Side-chain replacements in a nanobody against a CopG family regulator

The target was a CopG family transcriptional regulator from Chloroflexota, possibly a single domain of it: MRYARCIHNEGNEASLDVGSIYKVLRTTETEKASGMLRVVDNEGEDYLYPDDWFEPVPEREIASMLSEPLTIYVSQLVKTEIRDRANARGISMSAVVRTWIDERLDLPAQAGQAAS

The starting nanobody was: QVQLQESGGGLVQPGGSLRLSCAASGRTFSIYPMSWFRQAPGKEREFVATAKKYGGSTFYADSVQGRFTVSRDNAKNTVYLQMNSLKPEDTAVYYCAIFNQDSSGRYVLYWGQGTQVTVSS

The two are predicted to dock like this:
């Protein structure tokens, strides 16, 4: 399990939002057996939380969500190179960039990249 | 500071039963899982059972499944371990454990002092 949705946040409302998805890191055998899960919370740092505060989210469900914008400025040369690759593959410039980001972050390939 | 107090250990014959209790004091324990571990002479400490707050869920090591029952009383911050059909292999010091923060903010597992269970003829 690499991602989980928060379903309880009792006493930790600043660090976790119910309904939000969080990254799950490796946990020792003792921590797992004790019912704990290592999670990167709202502050961007990992902490242990009770594992029954979370439900698993399949990676393919996350990978199919194109819901968060990212705006960046690039050089004219970089933009031209991205456009050339997009045209050669018959996909959007965003799909080219998403593929590179997913590869760099070691994420599964996203459905629908050719359409966006 | 976290304080854990186990009780209920003793000498029992094979096939017998014991009930262990662990009372927790200090910060909010009602939201965290409470666990039992055990350590036999010359062996590593091993997991036995965990009682979680939500979902009514309990979790057991394979070696005790069906014979041991863990439960908790969140109002008393107490976890119980009902041990039935005891075998000589269950002979160990039994420890209660809970995760909580230390003085630096790091989550660590806190242990009780342990209670001896001896299963012998």
């Amino acid at each position: 399990m690499r991602y989980a949705r928060c379903i309880h946040n009792e006493g930790n409302e600043a660090s976790l939002d119910v309904g939000s998805i969080y990254k799950v890191l490796r946990t020792t055998e003792t921590e797992k057996a004790s019912g704990m899960l290592r999670v990167v919370d709202n502050e961007g740092e990992d902490y242990l939380y009770p594992d029954d505060w979370f439900e698993p989210v399949p990676e393919r469900e996350i990978a199919s969500m194109l819901s968060e914008p990212l705006t960046i400025y690039v050089s004219q040369l970089v933009k031209t190179e991205i456009r050339d690759r997009a045209n050669a593959r018959g996909i959007s410039m965003s799909a080219v960039v998403r593929t590179w980001i997913d590869e760099r972050l070691d994420l599964p390939a996203q459905a629908g990249q050719a359409a966006s | 500071q976290v304080q854990l107090q186990e009780s209920g250990g003793g000498l029992v014959q094979p096939g017998g039963s014991l009930r262990l209790s662990c009372a927790a004091s200090g910060r909010t324990f009602s939201i965290y899982p409470m666990s039992w571990f055990r350590q036999a002479p010359g062996k590593e400490r091993e997991f036995v059972a965990t009682a979680k707050k939500y979902g009514g869920s309990t979790f057991y090591a394979d070696s005790v499944q069906g014979r041991f029952t863990v439960s908790r009383d969140n109002a008393k911050n107490t976890v119980y371990l009902q041990m039935n059909s005891l075998k000589p292999e269950d002979t160990a010091v039994y420890y209660c454990a809970i995760f909580n923060q230390d003085s630096s903010g790091r989550y660590v597992l806190y242990w009780g002092q342990g209670t001896q269970v001896t299963v012998s003829s």

The target site combined helical residues (T30, E31, A33, S34, D51–W53), strand residues (M36, Y47–P50) and loop residues (I7, H8, E10–N12, G35). Numbering runs sequentially along each chain, without an antibody scheme. All structures and binding effects here were computed, not measured. Each trial altered the best design so far, called the reference.

Trial 1 made Y32→F in the nanobody's CDR1, and predicted binding was essentially unchanged. Both rings rested on target P50, suggesting that the hydroxyl mattered little, although binder K52 lost its packing on target D52. The reference kept Y32.

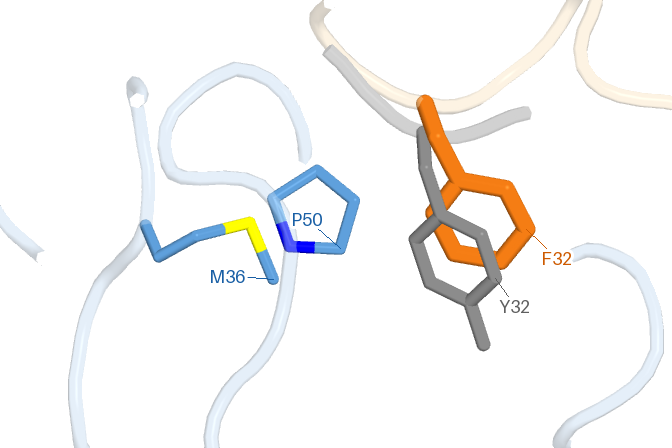
Y32→F beside target M36 and P50, with the old side chain gray, the new one orange and target residues blue. These views use one predicted model apiece and draw its polar contacts as dashes; only those that persist from model to model count as bonds in the text.

Trial 2 paired I31→Y in CDR1 with Y54→N in CDR2 and ranked worse. I31 had touched target E10 and W53, while Y54 had lain against H8, D52 and W53 and hydrogen-bonded to E10. Losing that ring may have hurt, but no reliable pose emerged to show it.

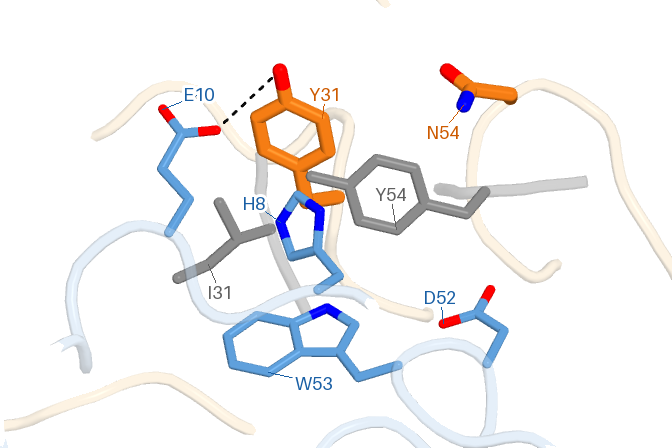
I31→Y and Y54→N near target H8, E10, D52 and W53.

In trial 3, I31→M and S35→Y, both in CDR1, reduced predicted binding. S35 had only grazed target A33 and S34, and tyrosine may have been too bulky there. The complex was too uncertain to assign blame.

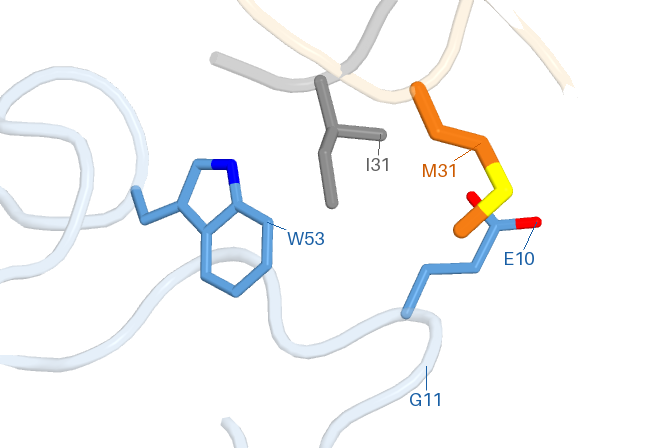
I31→M near target E10, G11 and W53.

Trial 4 combined S35→N with the CDR3 replacements F99→N and L109→I, and ranked worse, without a dependable pose. S35 and L109 had been marginal contacts, but F99 had covered target E31, S34, M36 and L48. A small amide would plausibly cover that partly nonpolar patch poorly.

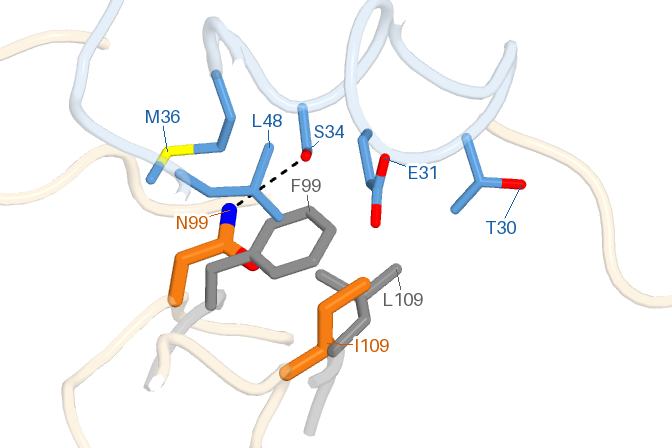
F99→N and L109→I near target T30, S34, M36 and L48.

Y107→R in CDR3 left predicted binding about unchanged in trial 5. Tyrosine had leaned on target Y47 and L48. Arginine lay along L48 and Y49 and hydrogen-bonded to N12 and the L48 backbone, apparently an even trade. Y107 stayed.

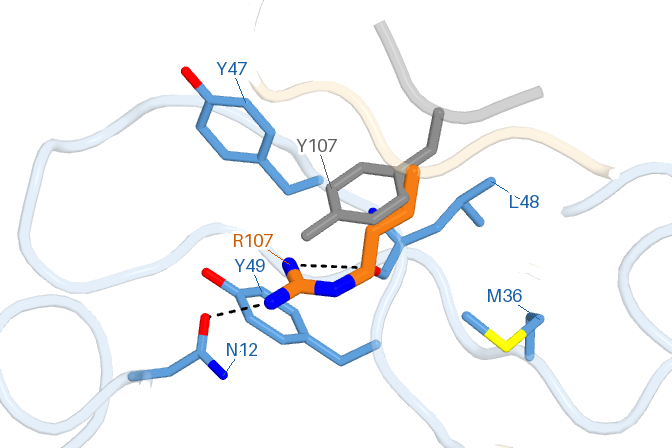
Y107→R among target N12, Y47, L48 and Y49.

Trial 6 introduced P33→R in CDR1 and G105→P in CDR3, and ranked worse. P33 had nestled against target S34, G35, M36 and P50, whereas G105 had just brushed Y47. Arginine might have crowded the interface, or proline strained the loop; the placement was too doubtful to tell.

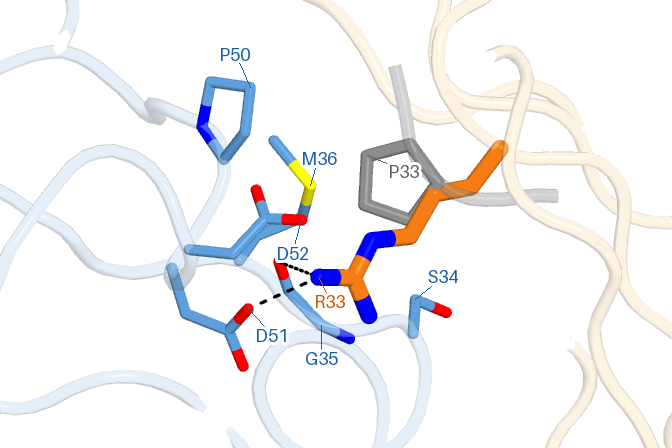
P33→R near target S34, G35, M36 and P50.

P33→D alone reduced predicted binding in trial 7, and no trustworthy pose remained. A negative charge was probably ill-suited to proline's snug place beside target M36, near the acidic D51 and D52.

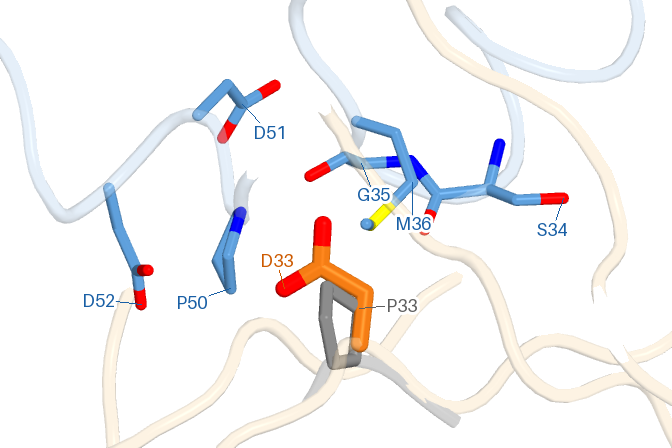
P33→D laid onto the earlier design's pose, near target M36, P50, D51 and D52.

Trial 8 joined Y32→F to K52→H and Y54→S in CDR2, and ranked worse. K52 had formed a salt bridge with target D51, which a shorter, mostly neutral histidine would struggle to keep, and serine lacked the Y54 ring. Since Y32→F alone had been tolerated, suspicion fell on CDR2, though the new contacts were unresolved.

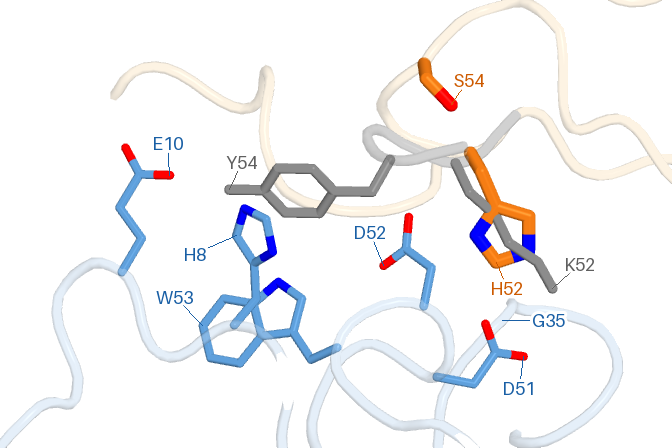
K52→H and Y54→S near target H8, E10, D51, D52 and W53.

In trial 9, P33→N, F99→L and L109→F together reduced predicted binding. All three positions had bordered target S34, and the ring over M36 and L48 was gone. With no credible pose, their effects could not be separated.

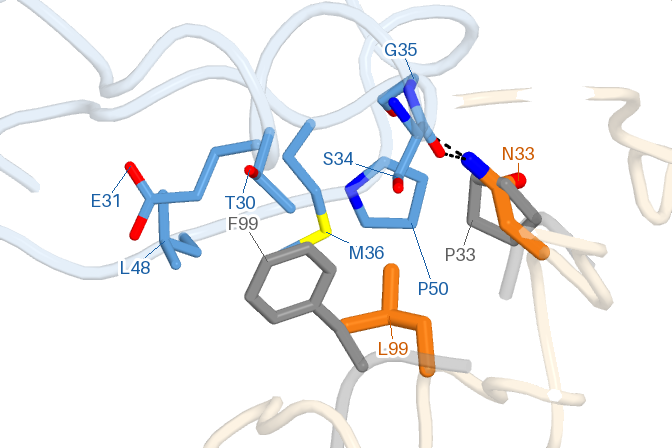
F99→L and P33→N near target S34, G35, M36 and L48.

Trial 10 made K53→I in CDR2, and predicted binding improved. Lysine's salt bridge to target E10 disappeared, as did binder I31's contact with W53. Isoleucine instead packed against target P50 and D52 and kept the backbone hydrogen bond to D52. Close packing was apparently worth more than the ion pair, which in water must pay for desolvating both charges. This became the reference.

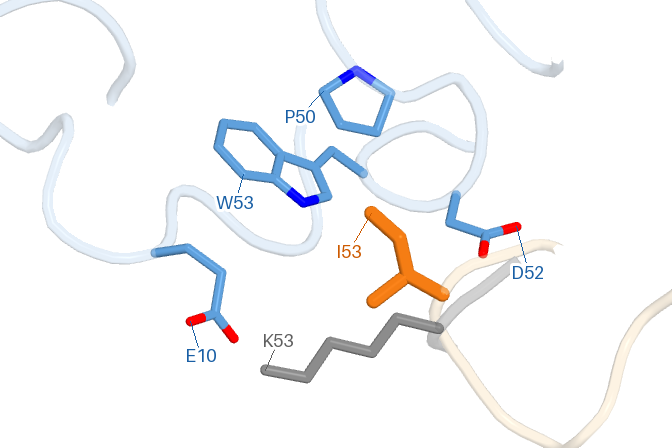
K53→I beside target E10, P50, D52 and W53.

Trial 11 combined Y54→F, F99→Y and L109→Q, and ranked better. F54 stayed against target H8 and D52 but gave up W53 and the hydrogen bond to E10. Y99 still covered S34, M36 and L48, though not E31. Q109 turned leucine's glancing contact into a hydrogen bond with target S34. All three were carried forward, their individual contributions unknown.

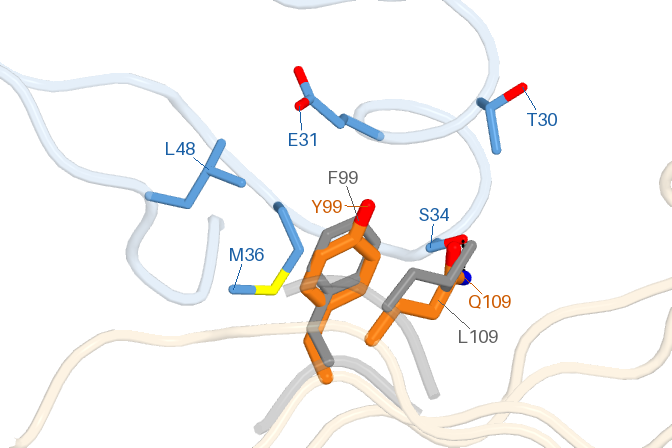
F99→Y and L109→Q near target E31, S34, M36 and L48.

With S35→A and I53→V, trial 12 ranked far worse and yielded no convincing pose. Valine may have fallen short of target P50 and D52, or the hydroxyl of binder S35 may have supported the nanobody's own structure. The sparse old contacts did not explain so large a drop.

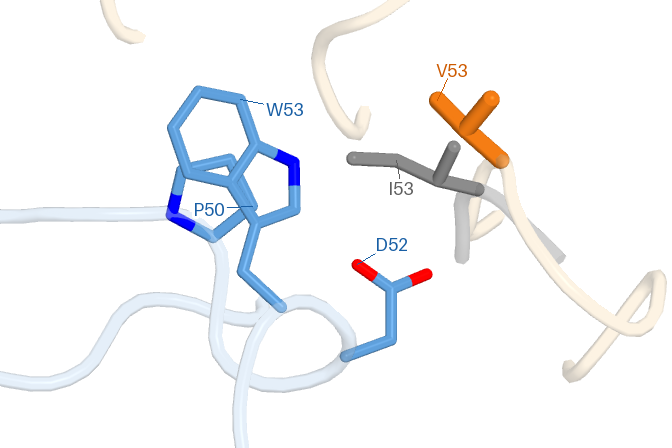
I53→V near target P50, D52 and W53.

Q109→N reduced predicted binding in trial 13. Shorter by one methylene, the side chain lost its hydrogen bond to target S34 and held no stable contact, so reach seemed to matter. New contacts from binder I31 to target E10 and W53 did not compensate.

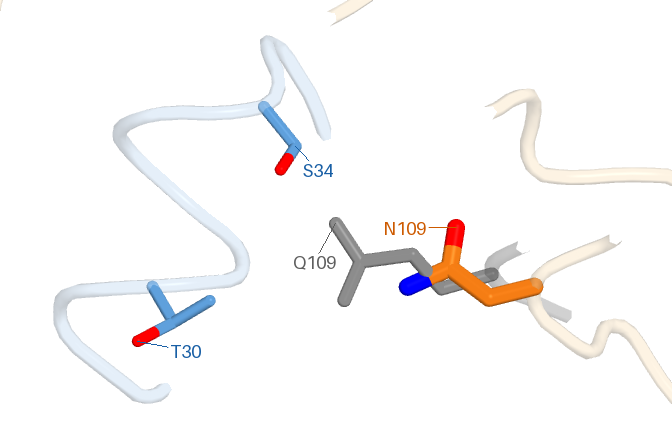
Q109→N beside target T30 and S34.

Trial 14 made I31→V, S35→T and Y99→H, and predicted binding was greatly reduced. I31 and S35 had hardly met the target, while Y99 had covered S34, M36 and L48. The smaller, more polar histidine was a plausible cause, but the edits were confounded and the pose unreliable.

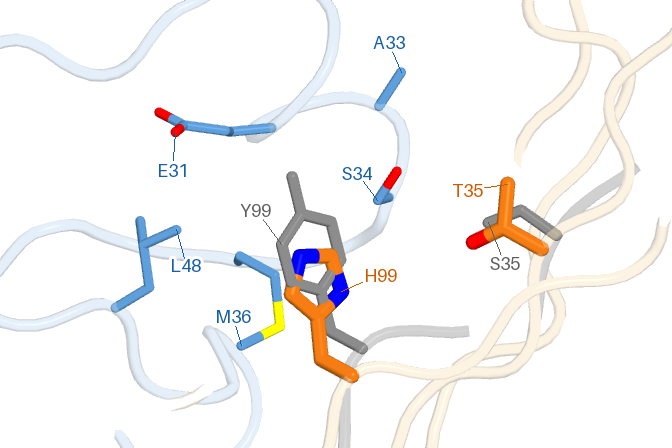
Y99→H and S35→T near target A33, S34, M36 and L48.

I53→H ranked worse in trial 15. The backbone hydrogen bond to target D52 survived, but packing on P50 and D52 vanished, and binder K52 also slipped off D52. Like the original lysine, histidine seemed to fit less closely than isoleucine.

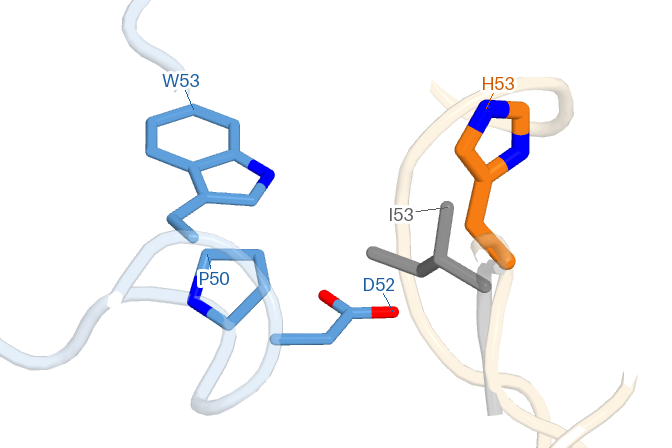
I53→H beside target P50, D52 and W53.

In trial 16, K52→R reduced predicted binding. Arginine retained both the salt bridge to target D51 and the packing on D52, so the contacts offered no explanation.

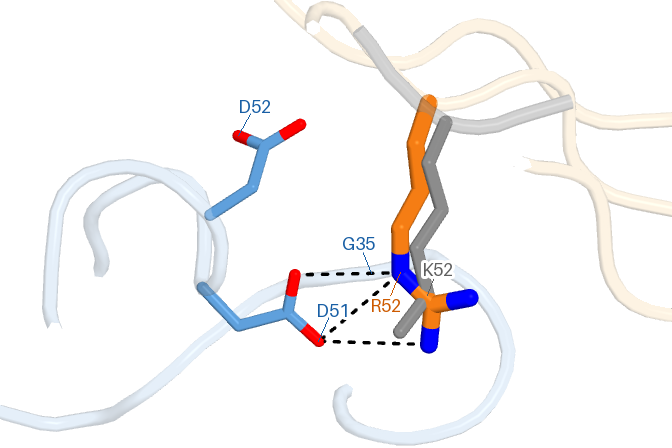
K52→R beside target G35, D51 and D52.

Trial 17 brought together I53→L, F59→S and Y99→K, and ranked far worse, with no well-defined complex. It reshaped the side chain against target P50, removed a CDR2 ring from A33 and put a charge where tyrosine had covered M36 and L48. Any of these could have contributed.

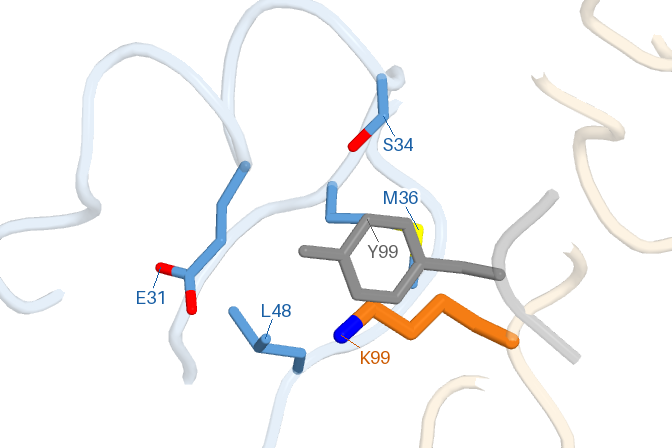
Y99→K near target E31, S34, M36 and L48.

Q101→R and Y107→F, both in CDR3, improved predicted binding in trial 18. Glutamine had scarcely reached target N12, whereas arginine hydrogen-bonded to it and to the E10 backbone while lying across G11. The ring at 107, previously on target M36 and L48, now also met Y49, P50 and W53, a largely nonpolar surface that plausibly suited phenylalanine. The pair entered the reference, with neither tested alone.

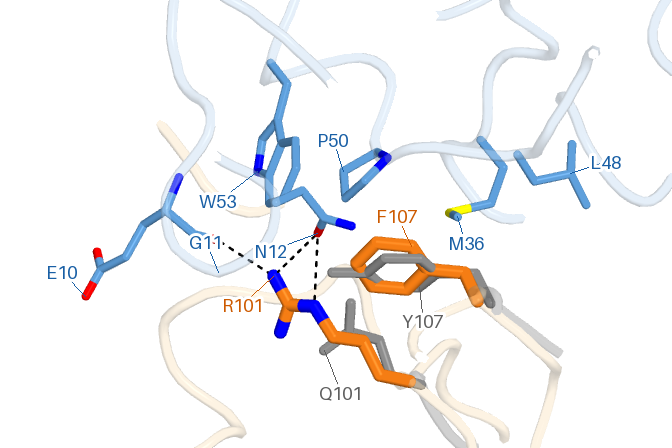
Y107→F and Q101→R near target E10, N12, M36, P50 and W53.

Trial 19 made P33→N alone, and it ranked better. Proline had by then rested on target M36 and P50. Asparagine kept M36 and hydrogen-bonded to the backbone of S34 and G35; its neutral amide can donate such bonds, unlike proline or charged aspartate. Binder Y32 and F54 gained target W53, and framework F37 gained A33, while I53 lost its contacts with P50 and D52. The replacement was kept. Its different showing in trial 9 may have reflected the accompanying edits or the earlier background.

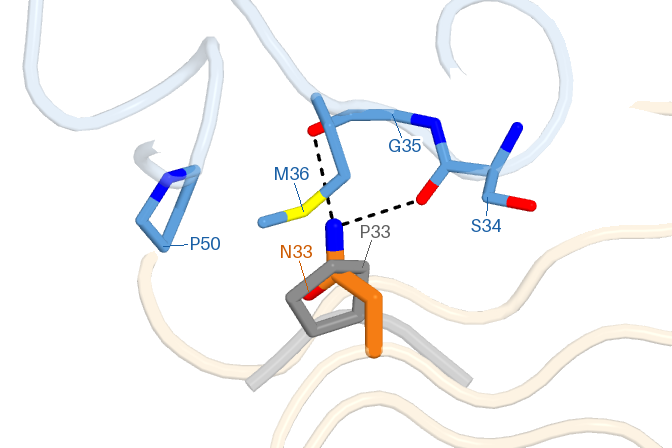
P33→N beside target S34, G35, M36 and P50.

That design was the overall best, ranking far better than the start, with a confidently predicted interface. It carried P33→N, K53→I, Y54→F, F99→Y, Q101→R, Y107→F and L109→Q: QVQLQESGGGLVQPGGSLRLSCAASGRTFSIYNMSWFRQAPGKEREFVATAKIFGGSTFYADSVQGRFTVSRDNAKNTVYLQMNSLKPEDTAVYYCAIYNRDSSGRFVQYWGQGTQVTVSS

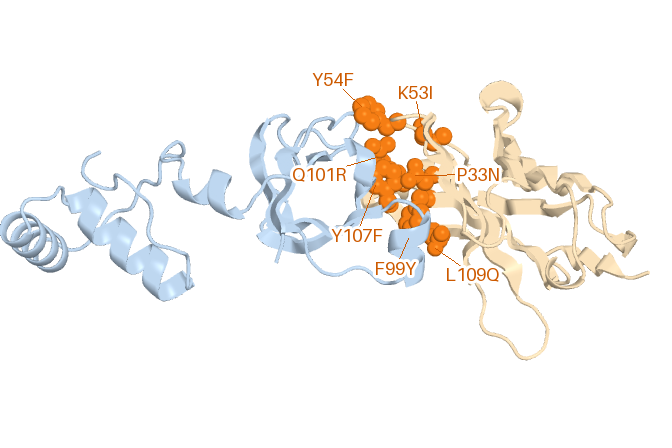
The final complex, with the target pale blue, the binder pale orange and side chains that differ from the start as orange spheres.

For this target, the predictions favor aromatic cover over the nonpolar parts of the site: binder Y99 on target M36 and L48, F107 on M36, Y49, P50 and W53, Y32 on P50 and W53, and F54 on H8, D52 and W53. Framework F37, F47 and W111 add cover around target T30 and A33. Around these rings, they favor polar groups with suitable reach: binder N33 to the target S34–G35 backbone, T50 to the A33 backbone, Q109 to S34, R101 to the E10–N12 loop and K52 to D51. Isoleucine was preferred at binder position 53, although its contacts did not persist in the final model.

The predictions argue against aspartate at binder position 33, arginine at 52, histidine at 53 and asparagine at 109. They also suggest caution in changing S35 or giving up the six-membered rings at 54 and 99, though those changes were only tried alongside others.